Interviewer: The target is a MoaD/ThiS family protein from the Terrabacteria group.

Its sequence: MPTVYLPAPLRRLTGGASRVEVPPGTVADVLRALDERFPGMRAQLCDEDGSVRAFINVFVNGSEIRTLQGPQTPVGESDEVSIIPAMAGGSTRRSLCP

The starting nanobody, numbered sequentially along the chain: QVQLQQSGGGLVQAGGSLRLSCAASGRTDSILTNGWFRQAPGKEREFVGGIYLIWNYITYADSVRGRFTISRDDAKATVYLQMNSLKPEDTAVYYCATLIAVRGSGSSDARYIWGQGTQVTVSS

Backbone model:
Amino acid sequence: MPTVYLPAPLRRLTGGASRVEVPPGTVADVLRALDERFPGMRAQLCDEDGSVRAFINVFVNGSEIRTLQGPQTPVGESDEVSIIPAMAGGSTRRSLCP
Amino acid sequence: QVQLQQSGGGLVQAGGSLRLSCAASGRTDSILTNGWFRQAPGKEREFVGGIYLIWNYITYADSVRGRFTISRDDAKATVYLQMNSLKPEDTAVYYCATLIAVRGSGSSDARYIWGQGTQVTVSS
């Protein structure tokens, strides 16, 4: 099962767990499985239109999904999904500062 | 759309305190996060701390946790960085930053807006 790494602000919904395993599928399927298991997770990760909130980056094996197939990005059984809010991930994206 | 104006900073002795301010103007309802970064000479810019507005959650870099406090005045769209127990290694240019939603080739995109920076110098 793929592993999802959760940031500290969301661990109150998982009872403190920073890592959870979910069934494979697309990123959309992974996010749905998280919400089914941990009620309220979708409200924290997604806007009202269902898209991932703009300050949240989702990575599959270190690659940000907006550079891949977005929510349709495949997540296999050995893959790692990281949910990382902007700023708190350490460095900013380069080139945002002149 | 959004502009940031910083104030505060200066020279202080080790152990002292300073308070930085960052006032946002324009379309402040587009702001997703408020943050503080710093850059010492010859080093990369590093995260100091920030607020995720949706989550009402404040976080800090380990190097400043317990010494620095972030707060926000929502009515003024202003974020503050209270810096206590300052050390010479805190000497840097401090930047406030805000992340805003960007409409373009993806409504889920976001972009940083940066303040002008302010020098903080902590003498030993």

Designer: Every structure and every effect on binding here is computed, a judgment from how a modelled interface scores rather than a measurement.

Interviewer: The first variant combines A101R and Y112H, both in the binder's CDR3. How does it fare?

Designer: It scores above the starting design and becomes the running best. Binder Y112 lies against target M87 and L96 and hydrogen-bonds to the M87 backbone. The smaller histidine sits against target A88 and G89 instead, bonding to the G89 backbone. R101 only grazes target D47, where alanine has no steady contact. The pose also shifts: binder F37 moves from target M87 to A88, and binder Y52 gains a hydrogen bond to the target's P85 backbone. Both mutations carry forward, though neither can be credited alone.

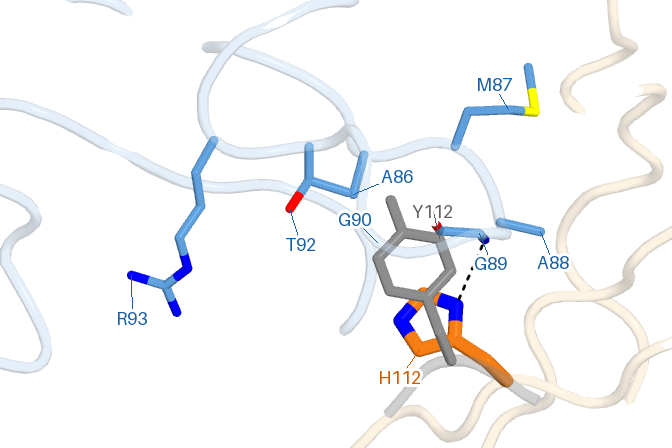
Y112H beside target M87, A88 and G89, with the old side chain gray, the new one orange and the target's residues blue. Each close-up shows one of several predicted models, with close polar atoms joined by dashes; some don't hold up in repeat predictions, and the text doesn't count them.

Interviewer: What does T33Y, in CDR1, do?

Designer: It scores far below the running best. The binder's threonine rests against target M87 and hydrogen-bonds to the A88 backbone. With tyrosine, the model cannot place the binder confidently. A large ring probably does not fit where a short polar group approaches the main chain.

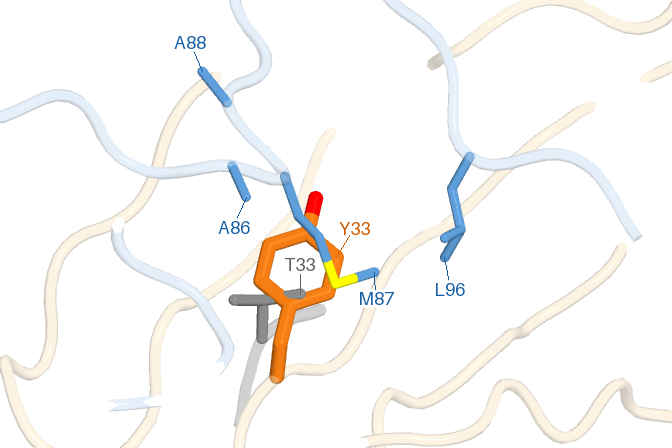
T33Y with target A86, M87, A88 and L96.

Interviewer: And Y57E, in CDR2?

Designer: Predicted binding is much weaker. Binder Y57 covers target A8 and P9, while glutamate keeps only P9. A new hydrogen bond from binder S107 to target S51 does not make up the difference. Aromatic rings stack well on proline, so a flexible, charged chain is likely a poor substitute on this nonpolar patch.

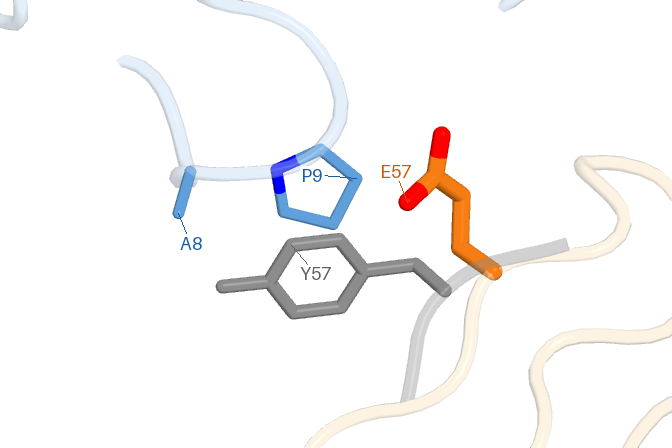
Y57E with target A8 and P9.

Interviewer: What about T33N?

Designer: That mutation is predicted to boost binding, and it joins the running best. Asparagine keeps threonine's contact with target M87 and its hydrogen bond to the A88 backbone, and adds one to the A86 backbone. Binder Y52 also picks up target P9. An amide can both donate and accept hydrogen bonds, which plausibly suits the exposed main chain of this target loop.

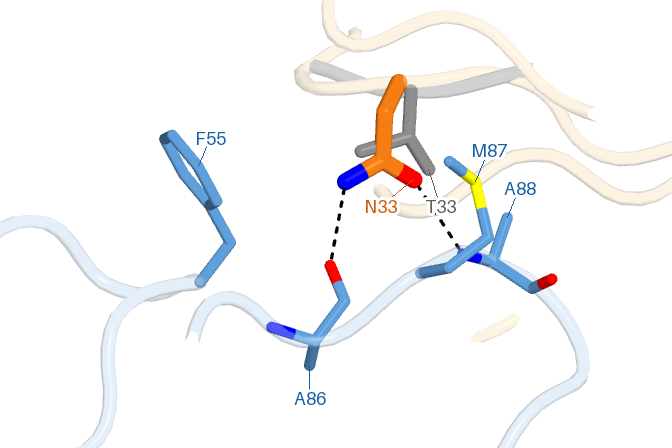
T33N with target F55, A86, M87 and A88.

Interviewer: How does Y57P compare?

Designer: It is far inferior by the score. The tyrosine's cover over target A8 and P9 is given up, and no reliable binding arrangement emerges. Proline is nonpolar, but it has little reach and restricts the binder's backbone. Either could matter.

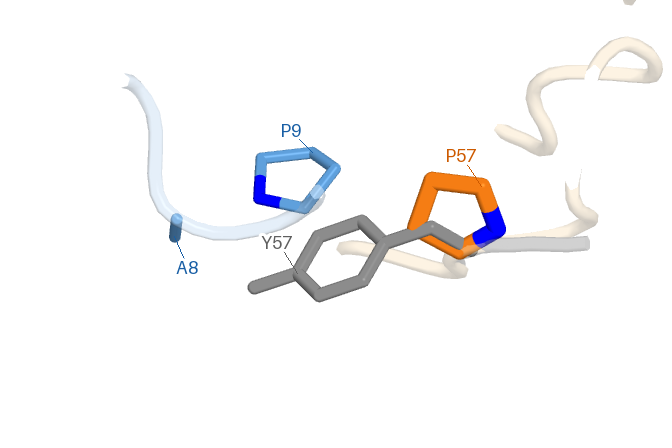
Y57P, laid onto the earlier design's pose, with target A8 and P9.

Interviewer: Next is N33V together with R103Y in CDR3.

Designer: The pair scores well below the running best. Valine touches target F55 and M87, but its side chain cannot make asparagine's hydrogen bonds to the A86 and A88 backbone. Binder position 103 has no stable contact as either residue. The pose shifts, with binder Y52 taking up bonds to those backbone positions and binder F37 leaving target A88 and G89 for M87. Losing the amide is the likelier cause, though the mutations are not separated.

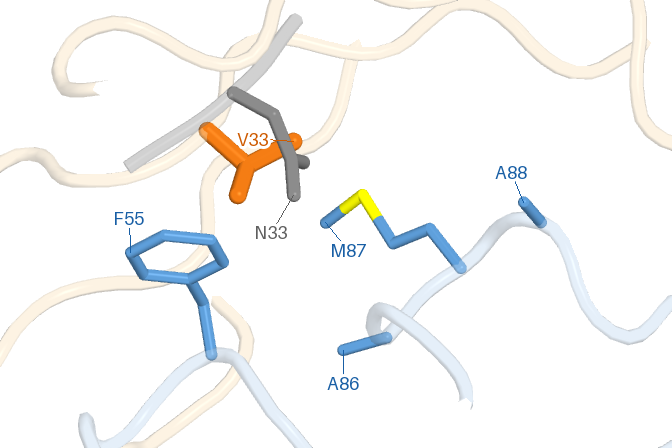
N33V with target F55, A86, M87 and A88.

Interviewer: What happens with G35N, in CDR1?

Designer: It is predicted to diminish binding sharply. Binder G35 only brushes target M87 and A88, yet asparagine there leaves the complex without a trustworthy model. Glycine may be leaving room for the target's loop, or the binder's own fold may need it. Such light contacts cannot settle which.

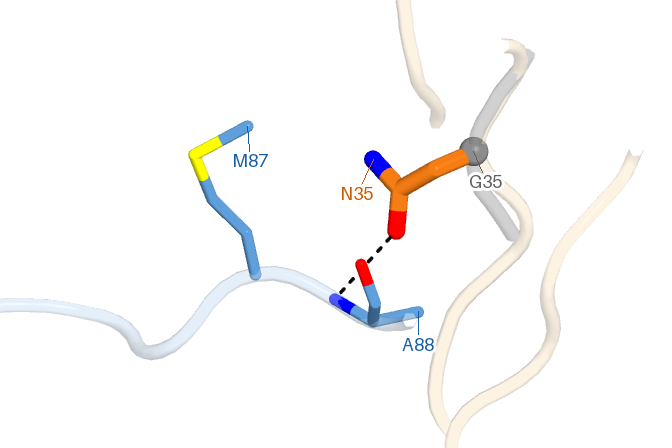
G35N with target M87 and A88.

Interviewer: And G35A with Y52D, in CDR2?

Designer: This variant falls far below the running best by the score. Binder Y52 nestles among target P9, F55, P85 and M87 and hydrogen-bonds to the P85 backbone. Aspartate offers a short, charged group to those nonpolar neighbors, while alanine adds a methyl near target M87 and A88. The placement becomes uncertain, and either mutation could be responsible.

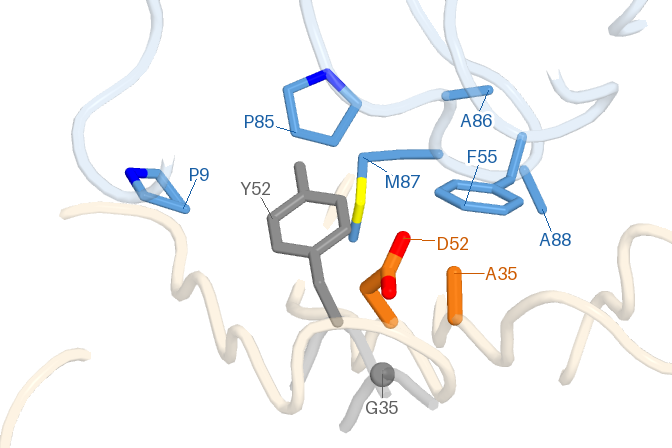
Y52D and G35A with target P9, F55, P85, M87 and A88.

Interviewer: Suppose CDR2 takes both Y52I and W55F.

Designer: Predicted binding is far weaker. The binder's W55 spans target P9, L10, Q44, F55, I56 and P85, and hydrogen-bonds to the side chain and backbone of Q44. Phenylalanine is smaller and has no ring NH, while isoleucine lacks the ring and hydroxyl of binder Y52. No convincing complex results. Staying hydrophobic is apparently not enough, although the loss cannot be divided between the two.

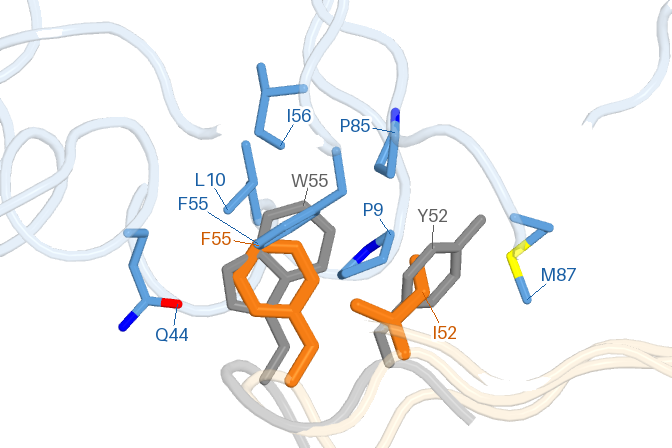
W55F and Y52I with target P9, L10, Q44, F55, I56, P85 and M87.

Interviewer: What about W55L with T98W, in CDR3?

Designer: It scores far below the running best, with no dependable pose. Leucine has neither tryptophan's breadth for the target's patch around P9, L10 and F55 nor a donor for target Q44. Binder T98 just skims target A88, so a tryptophan there could crowd the loop. Both explanations remain open.

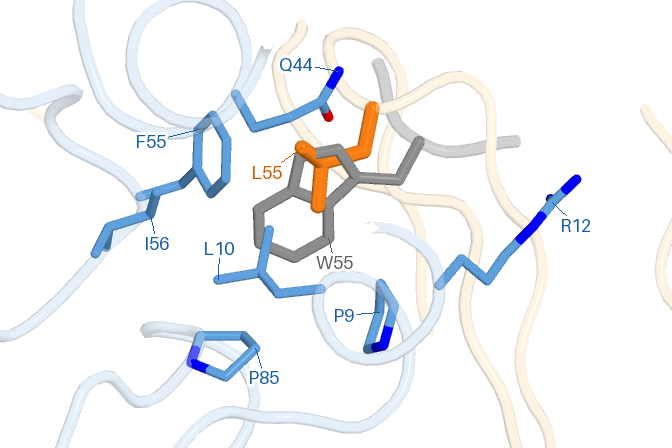
W55L with target P9, L10, Q44, F55, I56 and P85.

Interviewer: Then N33D with Y57K?

Designer: Together they are predicted to diminish binding greatly, and the binder's position is left unresolved. Aspartate resembles asparagine in shape, but cannot donate hydrogen bonds to the target's backbone around A86 and A88. Lysine removes the ring from target A8 and P9. Each is a plausible liability, and this variant isolates neither.

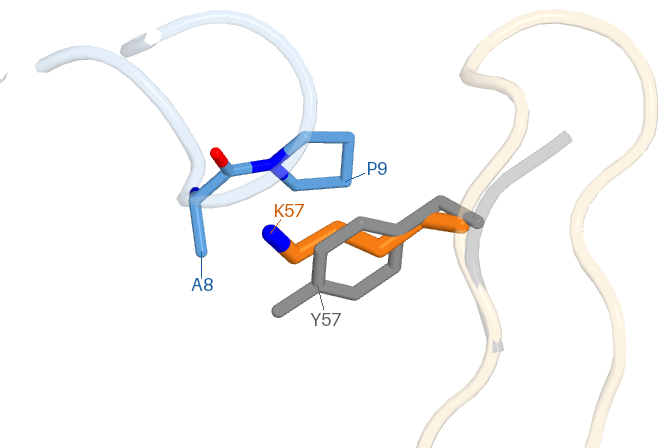
Y57K, laid onto the earlier design's pose, with target A8 and P9.

Interviewer: How does I54P, in CDR2, score?

Designer: Below the running best. Binder I54 leans on target R53 and F55, and proline retains only F55. Nearby, binder Y52 loses both target P9 and its hydrogen bond to the P85 backbone. That suggests proline costs some reach and also disturbs how the loop presents its other side chains.

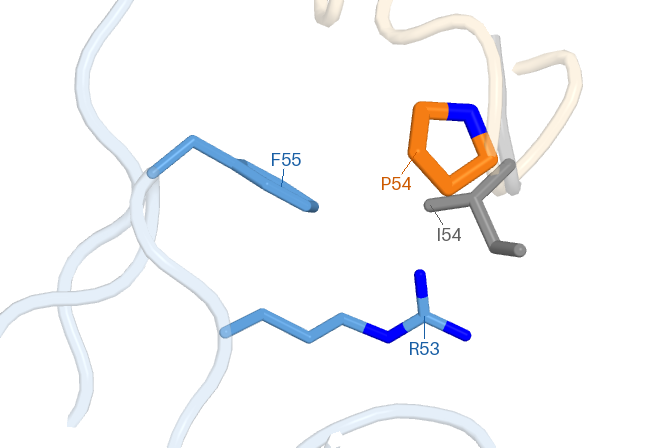
I54P with target R53 and F55.

Interviewer: And W55Y by itself?

Designer: It is inferior by the score. Tyrosine preserves the contacts with target P9, L10, Q44 and F55, along with the hydrogen bond to the Q44 backbone. It loses target I56 and P85 and the bond to the Q44 side chain. A single ring seems to fill only part of the space that tryptophan's fused rings occupy.

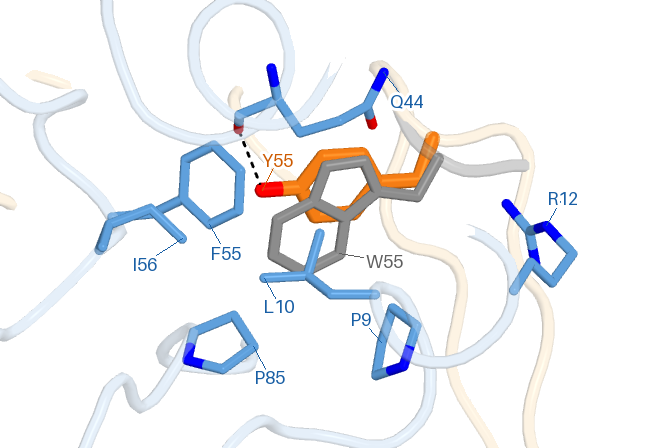
W55Y with target P9, L10, Q44, F55, I56 and P85.

Interviewer: What does Y57R give?

Designer: Much weaker predicted binding. Tyrosine's packing against target A8 and P9 gives way to a complex the model cannot settle on. Arginine is long and has a flat tip, but it is charged and flexible. With glutamate and proline also scoring poorly, the common thread appears to be loss of the aromatic ring.

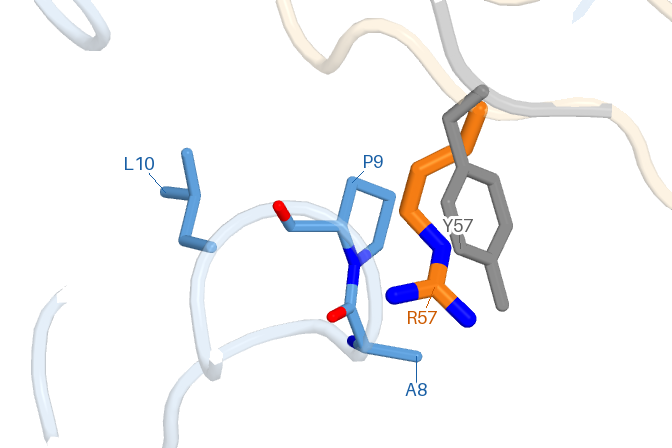
Y57R, laid onto the earlier design's pose, with target A8, P9 and L10.

Interviewer: How about I54L?

Designer: It is superior by the score, so the running best takes it on. Leucine holds isoleucine's contacts with target R53 and F55 and also reaches target Q44. The two residues are the same size, but leucine branches farther from the backbone, which probably lets it fit this surface more fully.

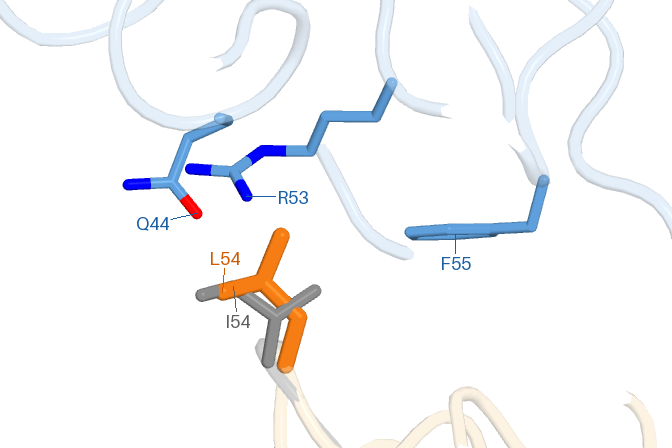
I54L with target Q44, R53 and F55.

Interviewer: What is the effect of N34T, in CDR1?

Designer: The score is essentially unchanged, and the running best keeps asparagine. Binder N34 lightly touches target M87 and A88, and threonine lightly touches only M87. Neither seems to contribute much to the interface.

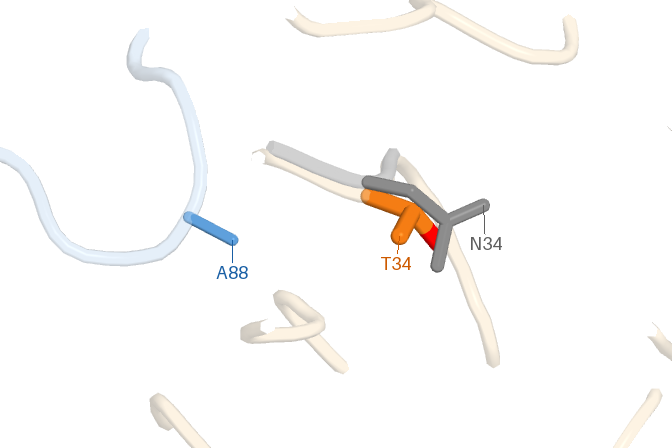
N34T with target A88.

Interviewer: And Y52F?

Designer: It scores far below the running best. Phenylalanine still sits against target F55, P85 and M87, and adds A86, but the hydrogen bond to the P85 backbone disappears. Since the mutation removes only a hydroxyl, that bond is probably an anchor that packing cannot replace.

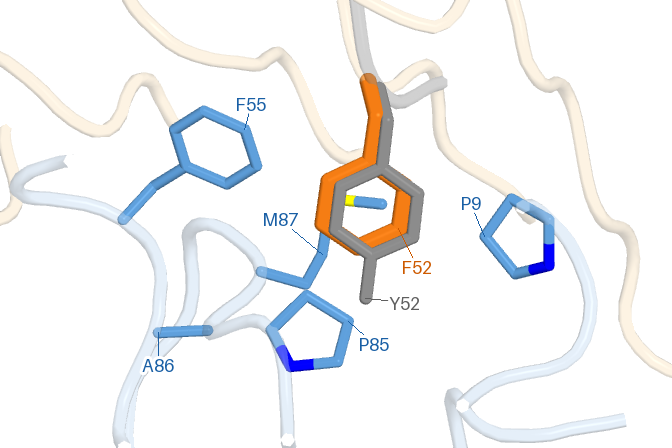
Y52F with target P9, F55, P85, A86 and M87.

Interviewer: Which design comes out best overall?

Designer: The one carrying T33N, I54L, A101R and Y112H. It scores far above the starting nanobody, and its interface is predicted with confidence.

Its sequence: QVQLQQSGGGLVQAGGSLRLSCAASGRTDSILNNGWFRQAPGKEREFVGGIYLLWNYITYADSVRGRFTISRDDAKATVYLQMNSLKPEDTAVYYCATLIRVRGSGSSDARHIWGQGTQVTVSS

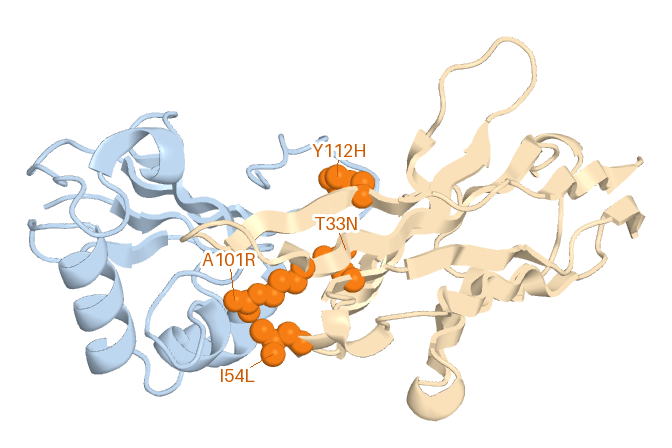
The final complex, with the target pale blue, the binder pale orange and side chains that differ from the start as orange spheres.

Interviewer: So what does this target want from a binder?

Designer: The predictions favor aromatic and aliphatic cover for the target's nonpolar surface around P9, F55 and P85. On the binder, that means tryptophan at 55 for its breadth and its hydrogen bond to target Q44, tyrosine at 57 over target A8 and P9, and leucine at 54 against target Q44, R53 and F55.

They also favor well-placed hydrogen bonds to the target's backbone from P85 to G89. Binder Y52 needs its hydroxyl for P85, and an amide at binder 33 serves A86 and A88. Binder H112 bonds to G89, although its benefit is seen only together with R101.

The predictions argue against bulk at binder 33, replacing glycine at 35, proline at 54 or 57, charge at 57 and a smaller side chain at 55. Even a close substitution can score much lower when it gives up a hydrogen bond to the target's main chain.